# Nanobody design against a Planctomycetaceae SPOR domain-containing protein

The target was a SPOR domain-containing protein from Planctomycetaceae.

Target sequence: MFTFAVRLKQYQNDWYITVDGHRNAVHLRQKLQRKGLEGSRLQQLDGTSNYTFRIPQTSLATRVQLQKILRQHQQVRLLP

Starting nanobody, numbered sequentially along the chain: QVQLVETGGGLVQTGGSLRLSCKASGRTSSILVMGWFRQAPGKERDFVAKIRLPFDTTTYADSVKGRFTISRDNASNMVYLLMNNLKPEDTAVYYCAAAKDFFSIGTKPSEYDYWGQGTQVTVSS

The two are predicted to dock like this:
Amino acid sequence: MFTFAVRLKQYQNDWYITVDGHRNAVHLRQKLQRKGLEGSRLQQLDGTSNYTFRIPQTSLATRVQLQKILRQHQQVRLLP
Amino acid sequence: QVQLVETGGGLVQTGGSLRLSCKASGRTSSILVMGWFRQAPGKERDFVAKIRLPFDTTTYADSVKGRFTISRDNASNMVYLLMNNLKPEDTAVYYCAAAKDFFSIGTKPSEYDYWGQGTQVTVSS
């Protein structure tokens, strides 16, 4: 089973998600969007294979929902 | 309303070191990128280094890689540029810059929203 790395960090009331691989980032963002977690467009991190997008925290439940989806994803390896 | 103030410039001999500091004040909570640019007399303002929040991802101009280090202290709203092994061609006015926009923030001065007044760095031979 192929996995891909994901980092998650809250900053200034927004959640930033960094994903290894462009295709992985596109698909993860789409999955989160289908669950009501609207993300910004992707930004490639300066010459790396990592892509970052942002999800605003619109309710107290946003963090719990986001973490649940990421932890339940069979291919996501959520890094510290 | 973000204000940026640089300090730490001065005169130093070739091979020496300096640390520049940039204090950000005002509505700093929306800043996502901070960086350093420099302008030598008669030249355009050139990219030196940037740091992208919140993961503190750093990017450097090729001419300074291995010699300069950008870092930040979130508690004090400070960004630093540690400059080692300085050369006469590093002589310039150094500017701190900041951007709120998450997208399209690269190495062009036009992409940055806020600027400091600049601090002179002079490297003697």

All structures and binding outcomes described here were predicted computationally, and none was measured in an experiment.

## Round 1: I31V/L32M/P54R

With I31V/L32M in CDR1 and P54R in CDR2, predicted affinity decreased relative to the starting design, which remained the parent. Neither nanobody could be placed reliably on the target, so contacts could not explain the loss or assign it to one replacement.

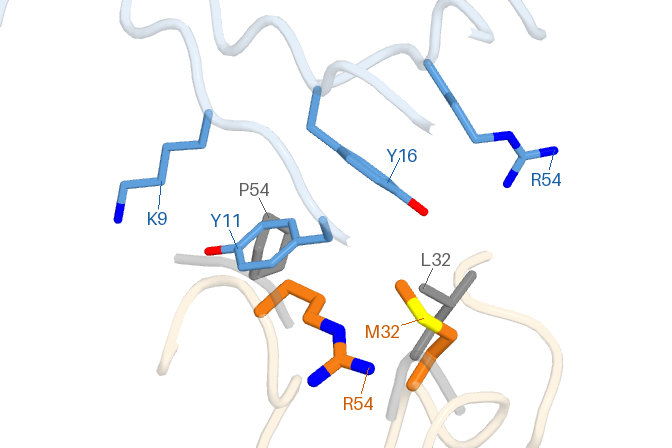
P54R and L32M near target Lys9, Tyr11, Tyr16 and Arg54, with old side chains gray, new ones orange and target residues blue. These views use one predicted model apiece and draw its polar contacts as dashes; a bond that most other predictions lack is treated as absent in the text.

## Round 2: F55L

F55L, in CDR2, came out behind in the prediction and was dropped. Leucine kept the position hydrophobic while removing the aromatic ring. The binding mode was uncertain with either residue, leaving the cause unknown.

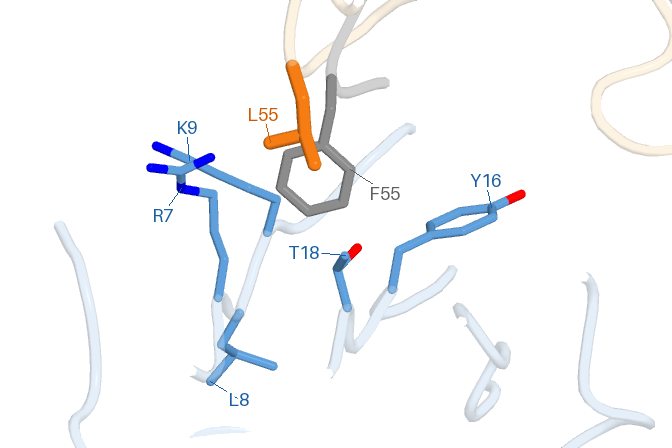
F55L with target Arg7, Leu8, Lys9, Tyr16 and Thr18.

## Round 3: S29A

The CDR1 replacement S29A left computed binding essentially unchanged and was not retained. Ala29 grazed target Tyr11 and Gln12, whereas the parent offered no dependable contacts for comparison. The serine hydroxyl appeared to matter little at this stage.

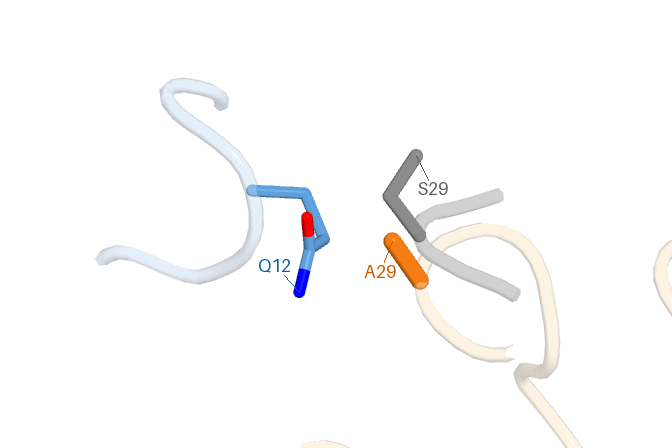
S29A beside target Gln12.

## Round 4: G106L

G106L, in CDR3, finished about level with the parent in the prediction and was set aside. A branched side chain in place of flexible glycine had no evident cost or benefit, and the nanobody's placement stayed unresolved.

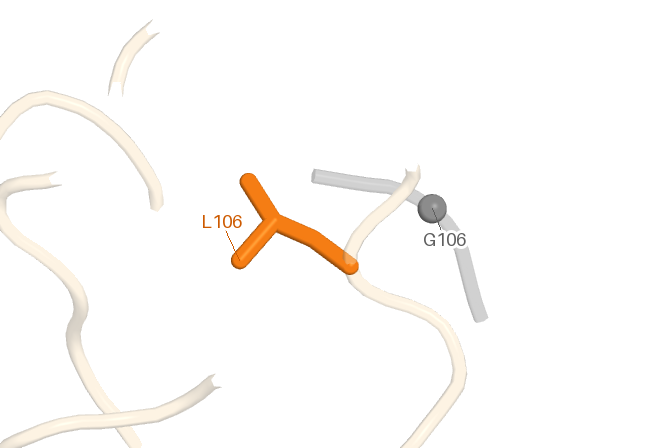
G106L, with no target residue close enough to be drawn.

## Round 5: P54S

Computed binding went down with P54S, and the parent was kept. Proline restricts the backbone, so serine may have loosened CDR2, but neither model was reliable enough to support that idea with contacts.

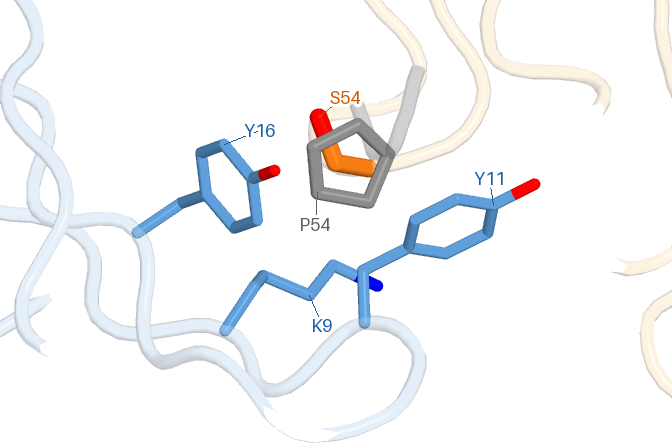
P54S with target Lys9, Tyr11 and Tyr16.

## Round 6: L53N/P54L/T59Q

The CDR2 combination L53N/P54L/T59Q decreased predicted affinity and was discarded. It made position 53 polar, removed the proline and lengthened the side chain at 59. No trustworthy complex emerged to separate these effects.

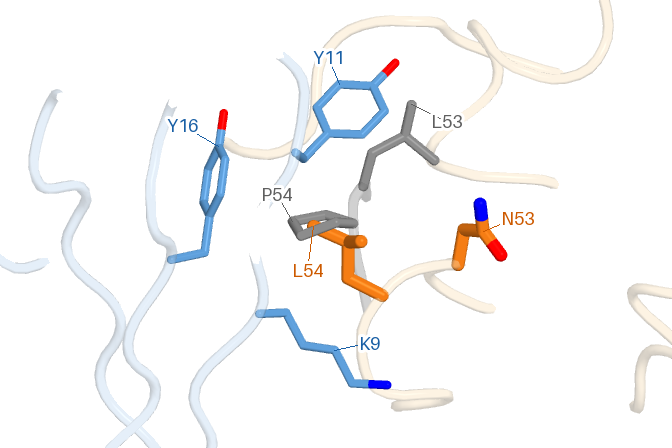
P54L and L53N near target Lys9, Tyr11 and Tyr16.

## Round 7: S29G/F55W/S104I

S29G/F55W/S104I, with a replacement in each CDR, fell behind the parent in the prediction and was not kept. It added flexibility to CDR1 and hydrophobic bulk to CDR2 and CDR3. The orientation on the target remained uncertain, so the loss had no structural explanation.

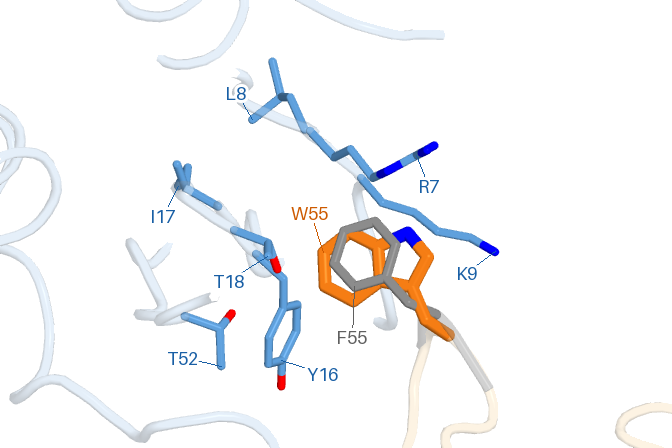
F55W with target Arg7, Lys9, Tyr16, Thr18 and neighboring residues.

## Round 8: R52F/T57F/F103Y

Predicted affinity increased with R52F/T57F/F103Y, which became the new parent. Unlike the starting design, it adopted a well-defined position on the target. In CDR2, Phe52 lay against target Leu45 and Thr52, and Phe57 against target Leu45 and Thr48. In CDR3, Tyr103 rested on target Arg41.

The two phenyl rings plausibly covered the exposed leucine and threonine methyl groups better than a charged arginine and a small threonine could. None of the three replacements was tested alone, so the gain belonged to the set.

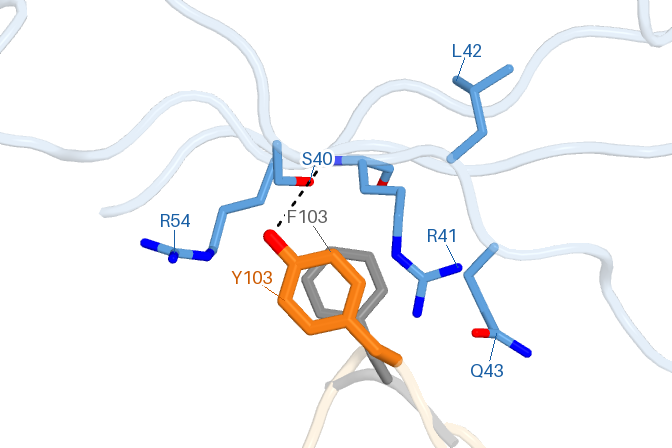
F103Y with target Ser40, Arg41, Leu42, Gln43 and Arg54.

## Round 9: Y103S

Y103S made little difference to computed binding, and the parent retained its tyrosine. The small serine gave up the packing against target Arg41 and only brushed target Gln43. This suggested that the ring at 103 contributed little in this parent.

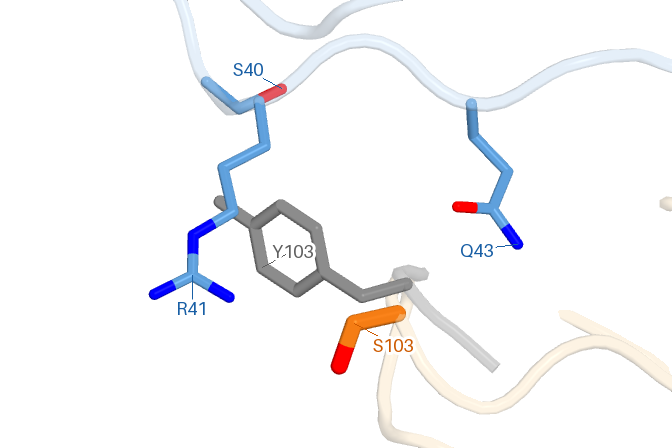
Y103S with target Ser40, Arg41 and Gln43.

## Round 10: S29D/F52L/P54V

S29D/F52L/P54V came out behind in the prediction and was rejected. Where Phe52 had packed against target Leu45 and Thr52, Leu52 made only slight contact with Leu45. Val54 preserved the proline's packing on target Tyr11 and Tyr16 and added a backbone hydrogen bond to target Lys9.

Asp29 turned a light touch on target Gln12 into a backbone hydrogen bond, and binder Tyr103 gained packing on target Gln43. These additions may have been outweighed by poorer coverage at position 52 or by the loss of proline's rigidity.

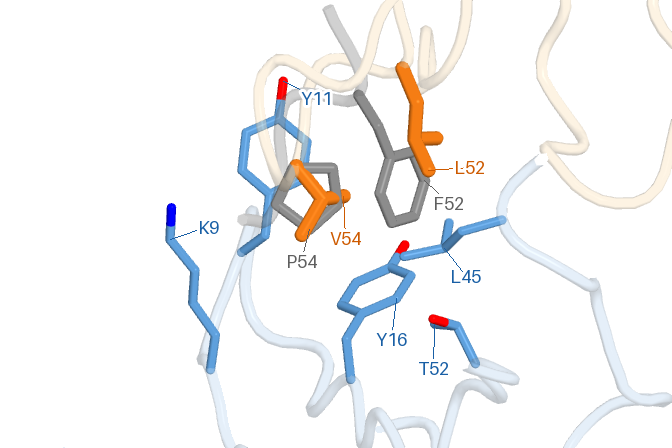
P54V and F52L with target Lys9, Tyr11, Tyr16, Leu45 and Thr52.

## Round 11: F55L

When F55L was applied to the current parent, predicted affinity increased sharply, and the replacement was carried forward. Phe55 had lain across target Arg7, Lys9, Tyr16, Ile17 and Thr18. Leu55 stayed on Lys9 but otherwise packed against target Leu45 and Thr52. Binder Phe52 lost its contacts with those two residues, and binder Ile31 lost a backbone hydrogen bond to target Tyr11.

The interface thus rearranged, perhaps because the smaller leucine fitted more closely between the lysine's aliphatic stem and Leu45. The same replacement had come out behind in round 2, so its benefit apparently depended on the residues introduced in round 8.

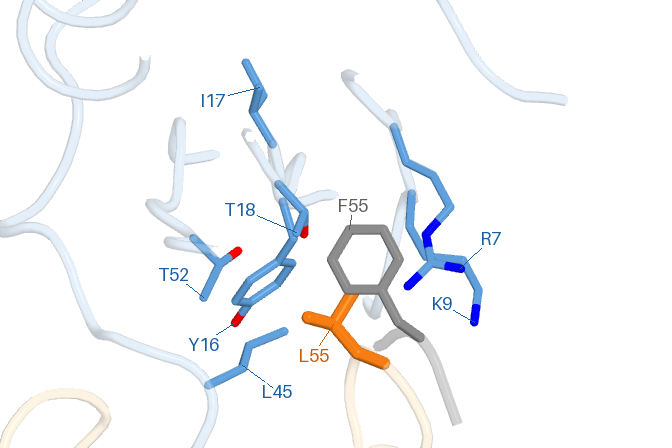
F55L with target Arg7, Lys9, Tyr16, Ile17, Thr18, Leu45 and Thr52.

## Round 12: F102T/I105K/G106L

Computed binding went up with the CDR3 replacements F102T/I105K/G106L, and all three entered the parent. Phe102 had packed against target Tyr16, Gln43 and Thr52; the smaller Thr102 concentrated on Gln43, both packing against it and forming a hydrogen bond. Ile105 had also rested on Gln43, whereas Lys105 barely reached target Asp46. Position 106 made no lasting contact as either glycine or leucine.

Binder Phe52 gained packing on Gln43, possibly using space vacated by the bulky CDR3 side chains. The individual contributions were not isolated.

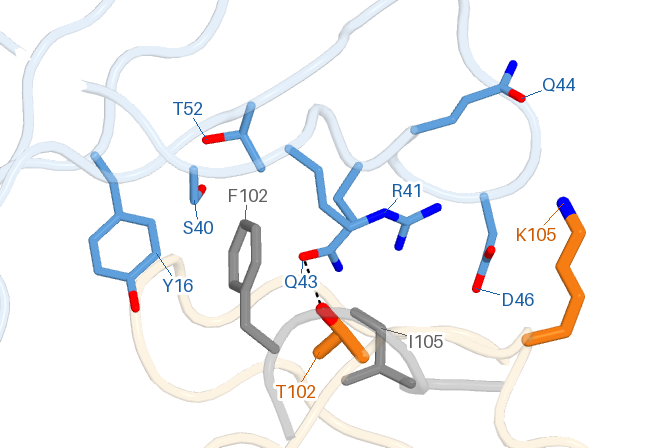
F102T and I105K with target Tyr16, Arg41, Gln43, Asp46, Thr52 and nearby residues.

## Round 13: L53D

L53D lowered predicted affinity, so leucine stayed at this CDR2 position. Both residues packed against target Tyr11, and the difference probably lay in the chemistry of that contact. Leucine offers a nonpolar surface to the ring, while aspartate must shed water from a charged group to sit there.

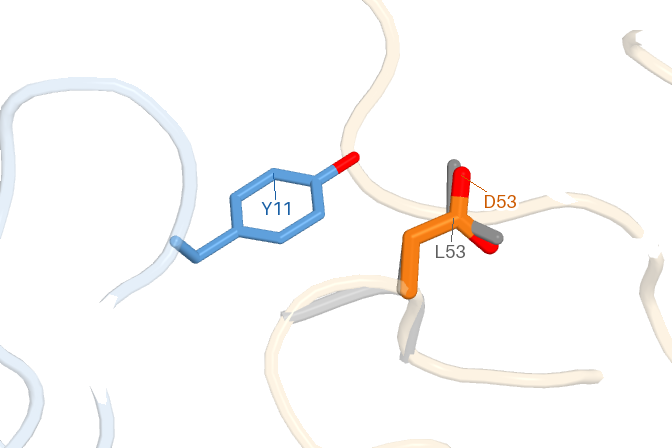
L53D beside target Tyr11.

## Round 14: L53F/P54E/F57I

L53F/P54E/F57I came out far behind in the prediction and was discarded. In the parent, Leu53 packed on target Tyr11, Pro54 on target Tyr11 and Tyr16, and Phe57 on target Leu45, Asp46 and Thr48. The variant no longer had a credible binding mode. Introducing a charge beside the tyrosines while shrinking the side chain at 57 may have disturbed both patches at once.

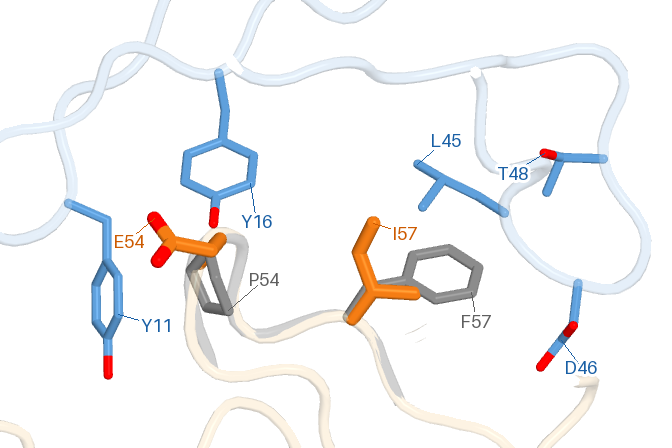
P54E and F57I, with the variant laid onto the parent's pose, near target Tyr11, Tyr16, Leu45, Asp46 and Thr48.

## Round 15: K50R/L53F/T102W

With K50R/L53F/T102W, computed binding went down and the parent stood. Arg50 in CDR2 maintained the lysine's salt bridge to target Asp46, and Phe53 still packed on target Tyr11. Trp102 exchanged the threonine's contacts with target Gln43 for a backbone hydrogen bond to that residue and packing on target Leu45 and Thr52.

Binder Phe52 lost its contact with Gln43, and binder Thr59 its hydrogen bond to Asp46. The large indole may have crowded a surface already served by CDR2, although the other replacements could also have been responsible.

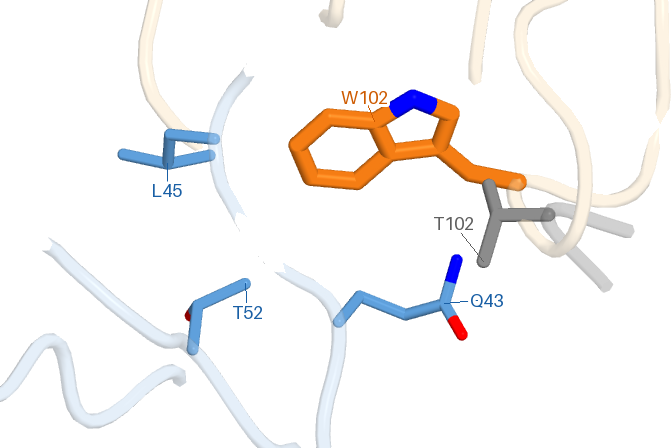
T102W with target Gln43, Leu45 and Thr52.

## Round 16: T102P

T102P came out ahead in the prediction and was adopted. Pro102 kept the packing against target Gln43 without the threonine's hydrogen bond, and binder Tyr103 gained packing on the same glutamine. The hydrogen bond was therefore dispensable. Proline may have held CDR3 in a shape that brought both residues against the target.

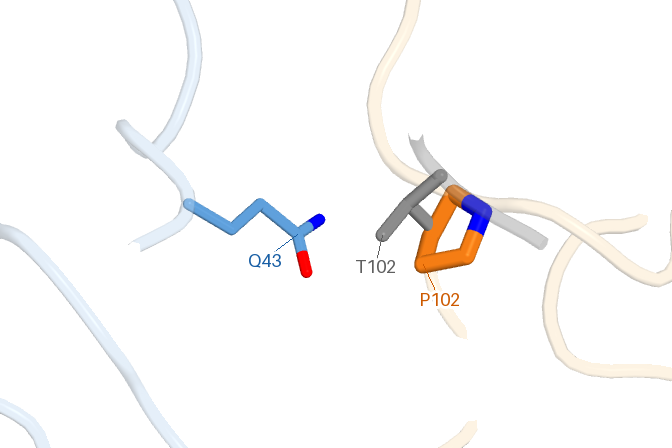
T102P beside target Gln43.

## Round 17: F52L/P54V/F57L

Predicted affinity decreased steeply with F52L/P54V/F57L, which was not retained. The parent's Phe52 had packed on target Tyr16 and Gln43, Pro54 on target Tyr11 and Tyr16, and Phe57 on target Leu45, Asp46 and Thr48. The variant could not be positioned with confidence. All three sites remained hydrophobic, which suggested that CDR2 also needed the shape of the aromatic rings, the constraint of proline, or both.

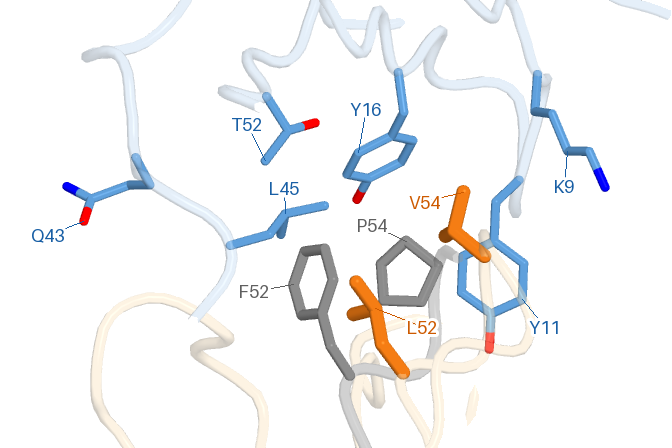
P54V and F52L with target Lys9, Tyr11, Tyr16, Gln43, Leu45 and Thr52.

## Round 18: F52W/T59M/Y103F

F52W/T59M/Y103F caused a large drop in computed binding, and the parent was kept. Trp52 stayed on target Gln43 but left target Tyr16 for Leu45 and Thr52. Thr59 had packed on and hydrogen-bonded to target Asp46, whereas Met59, lacking a hydroxyl, scarcely met it. Binder Phe57 also lost its contact with Asp46, and Phe103 kept target Gln43 but not Arg41.

Because position 103 had tolerated serine in an earlier parent, the oversized ring at 52 and the weakened contacts around Asp46 seemed the likelier causes.

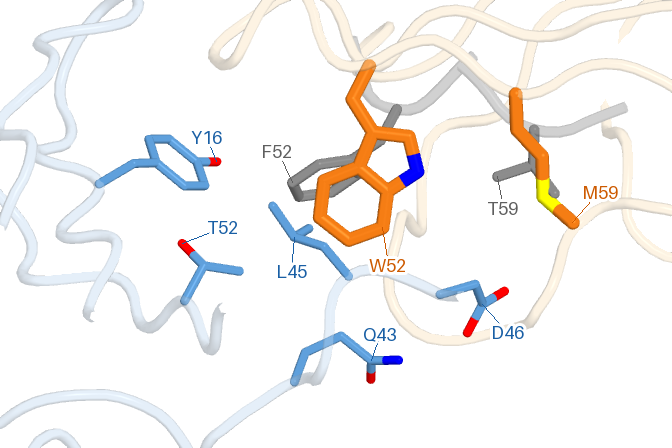
F52W and T59M with target Tyr16, Gln43, Leu45, Asp46 and Thr52.

## Final design and target preferences

The best design was the round 16 variant, carrying R52F/F55L/T57F/F102P/F103Y/I105K/G106L. It came out far ahead of the starting nanobody in the prediction, with a confidently modelled interface.

Final sequence: QVQLVETGGGLVQTGGSLRLSCKASGRTSSILVMGWFRQAPGKERDFVAKIFLPLDFTTYADSVKGRFTISRDNASNMVYLLMNNLKPEDTAVYYCAAAKDPYSKLTKPSEYDYWGQGTQVTVSS

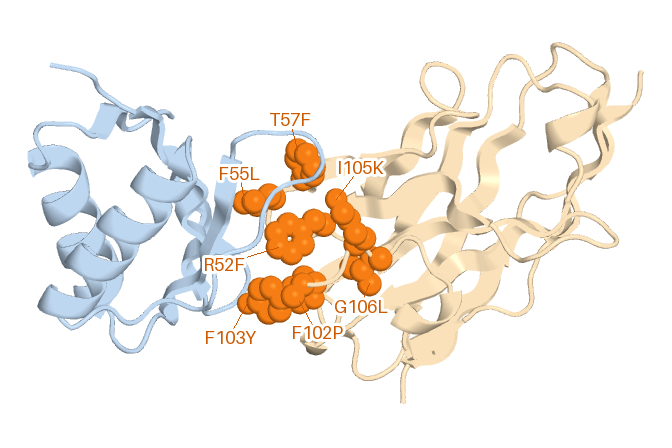
The final complex, with the target pale blue, the binder pale orange and side chains that differ from the start shown as orange spheres.

The predictions favored an interface carried mainly by a hydrophobic CDR2. Leu53 and Pro54, assisted by Leu32 of CDR1, covered target Tyr11, with Pro54 also reaching Tyr16. Phe52 spanned target Tyr16 and Gln43, and Phe57 covered target Leu45, Asp46 and Thr48. With those phenylalanines present, leucine was strongly preferred to phenylalanine at 55, against target Lys9, Leu45 and Thr52.

Polar binder residues complemented this packing. Lys50 formed a salt bridge and Thr59 a hydrogen bond with target Asp46, Asp56 paired with target Lys9, and Ser29 made a backbone hydrogen bond to target Gln12, although none was shown individually to be essential. In CDR3, the predictions favored compact proline at 102 against target Gln43. Tyr103, on target Arg41 and Gln43, appeared less critical.

The predictions argued against aspartate at 53 and against replacing Pro54, since every variant lacking that proline fell behind. On the weaker evidence of combined replacements, they also disfavored aliphatic residues at 52 and 57, tryptophan at 52 or 102, and loss of the hydroxyl at 59.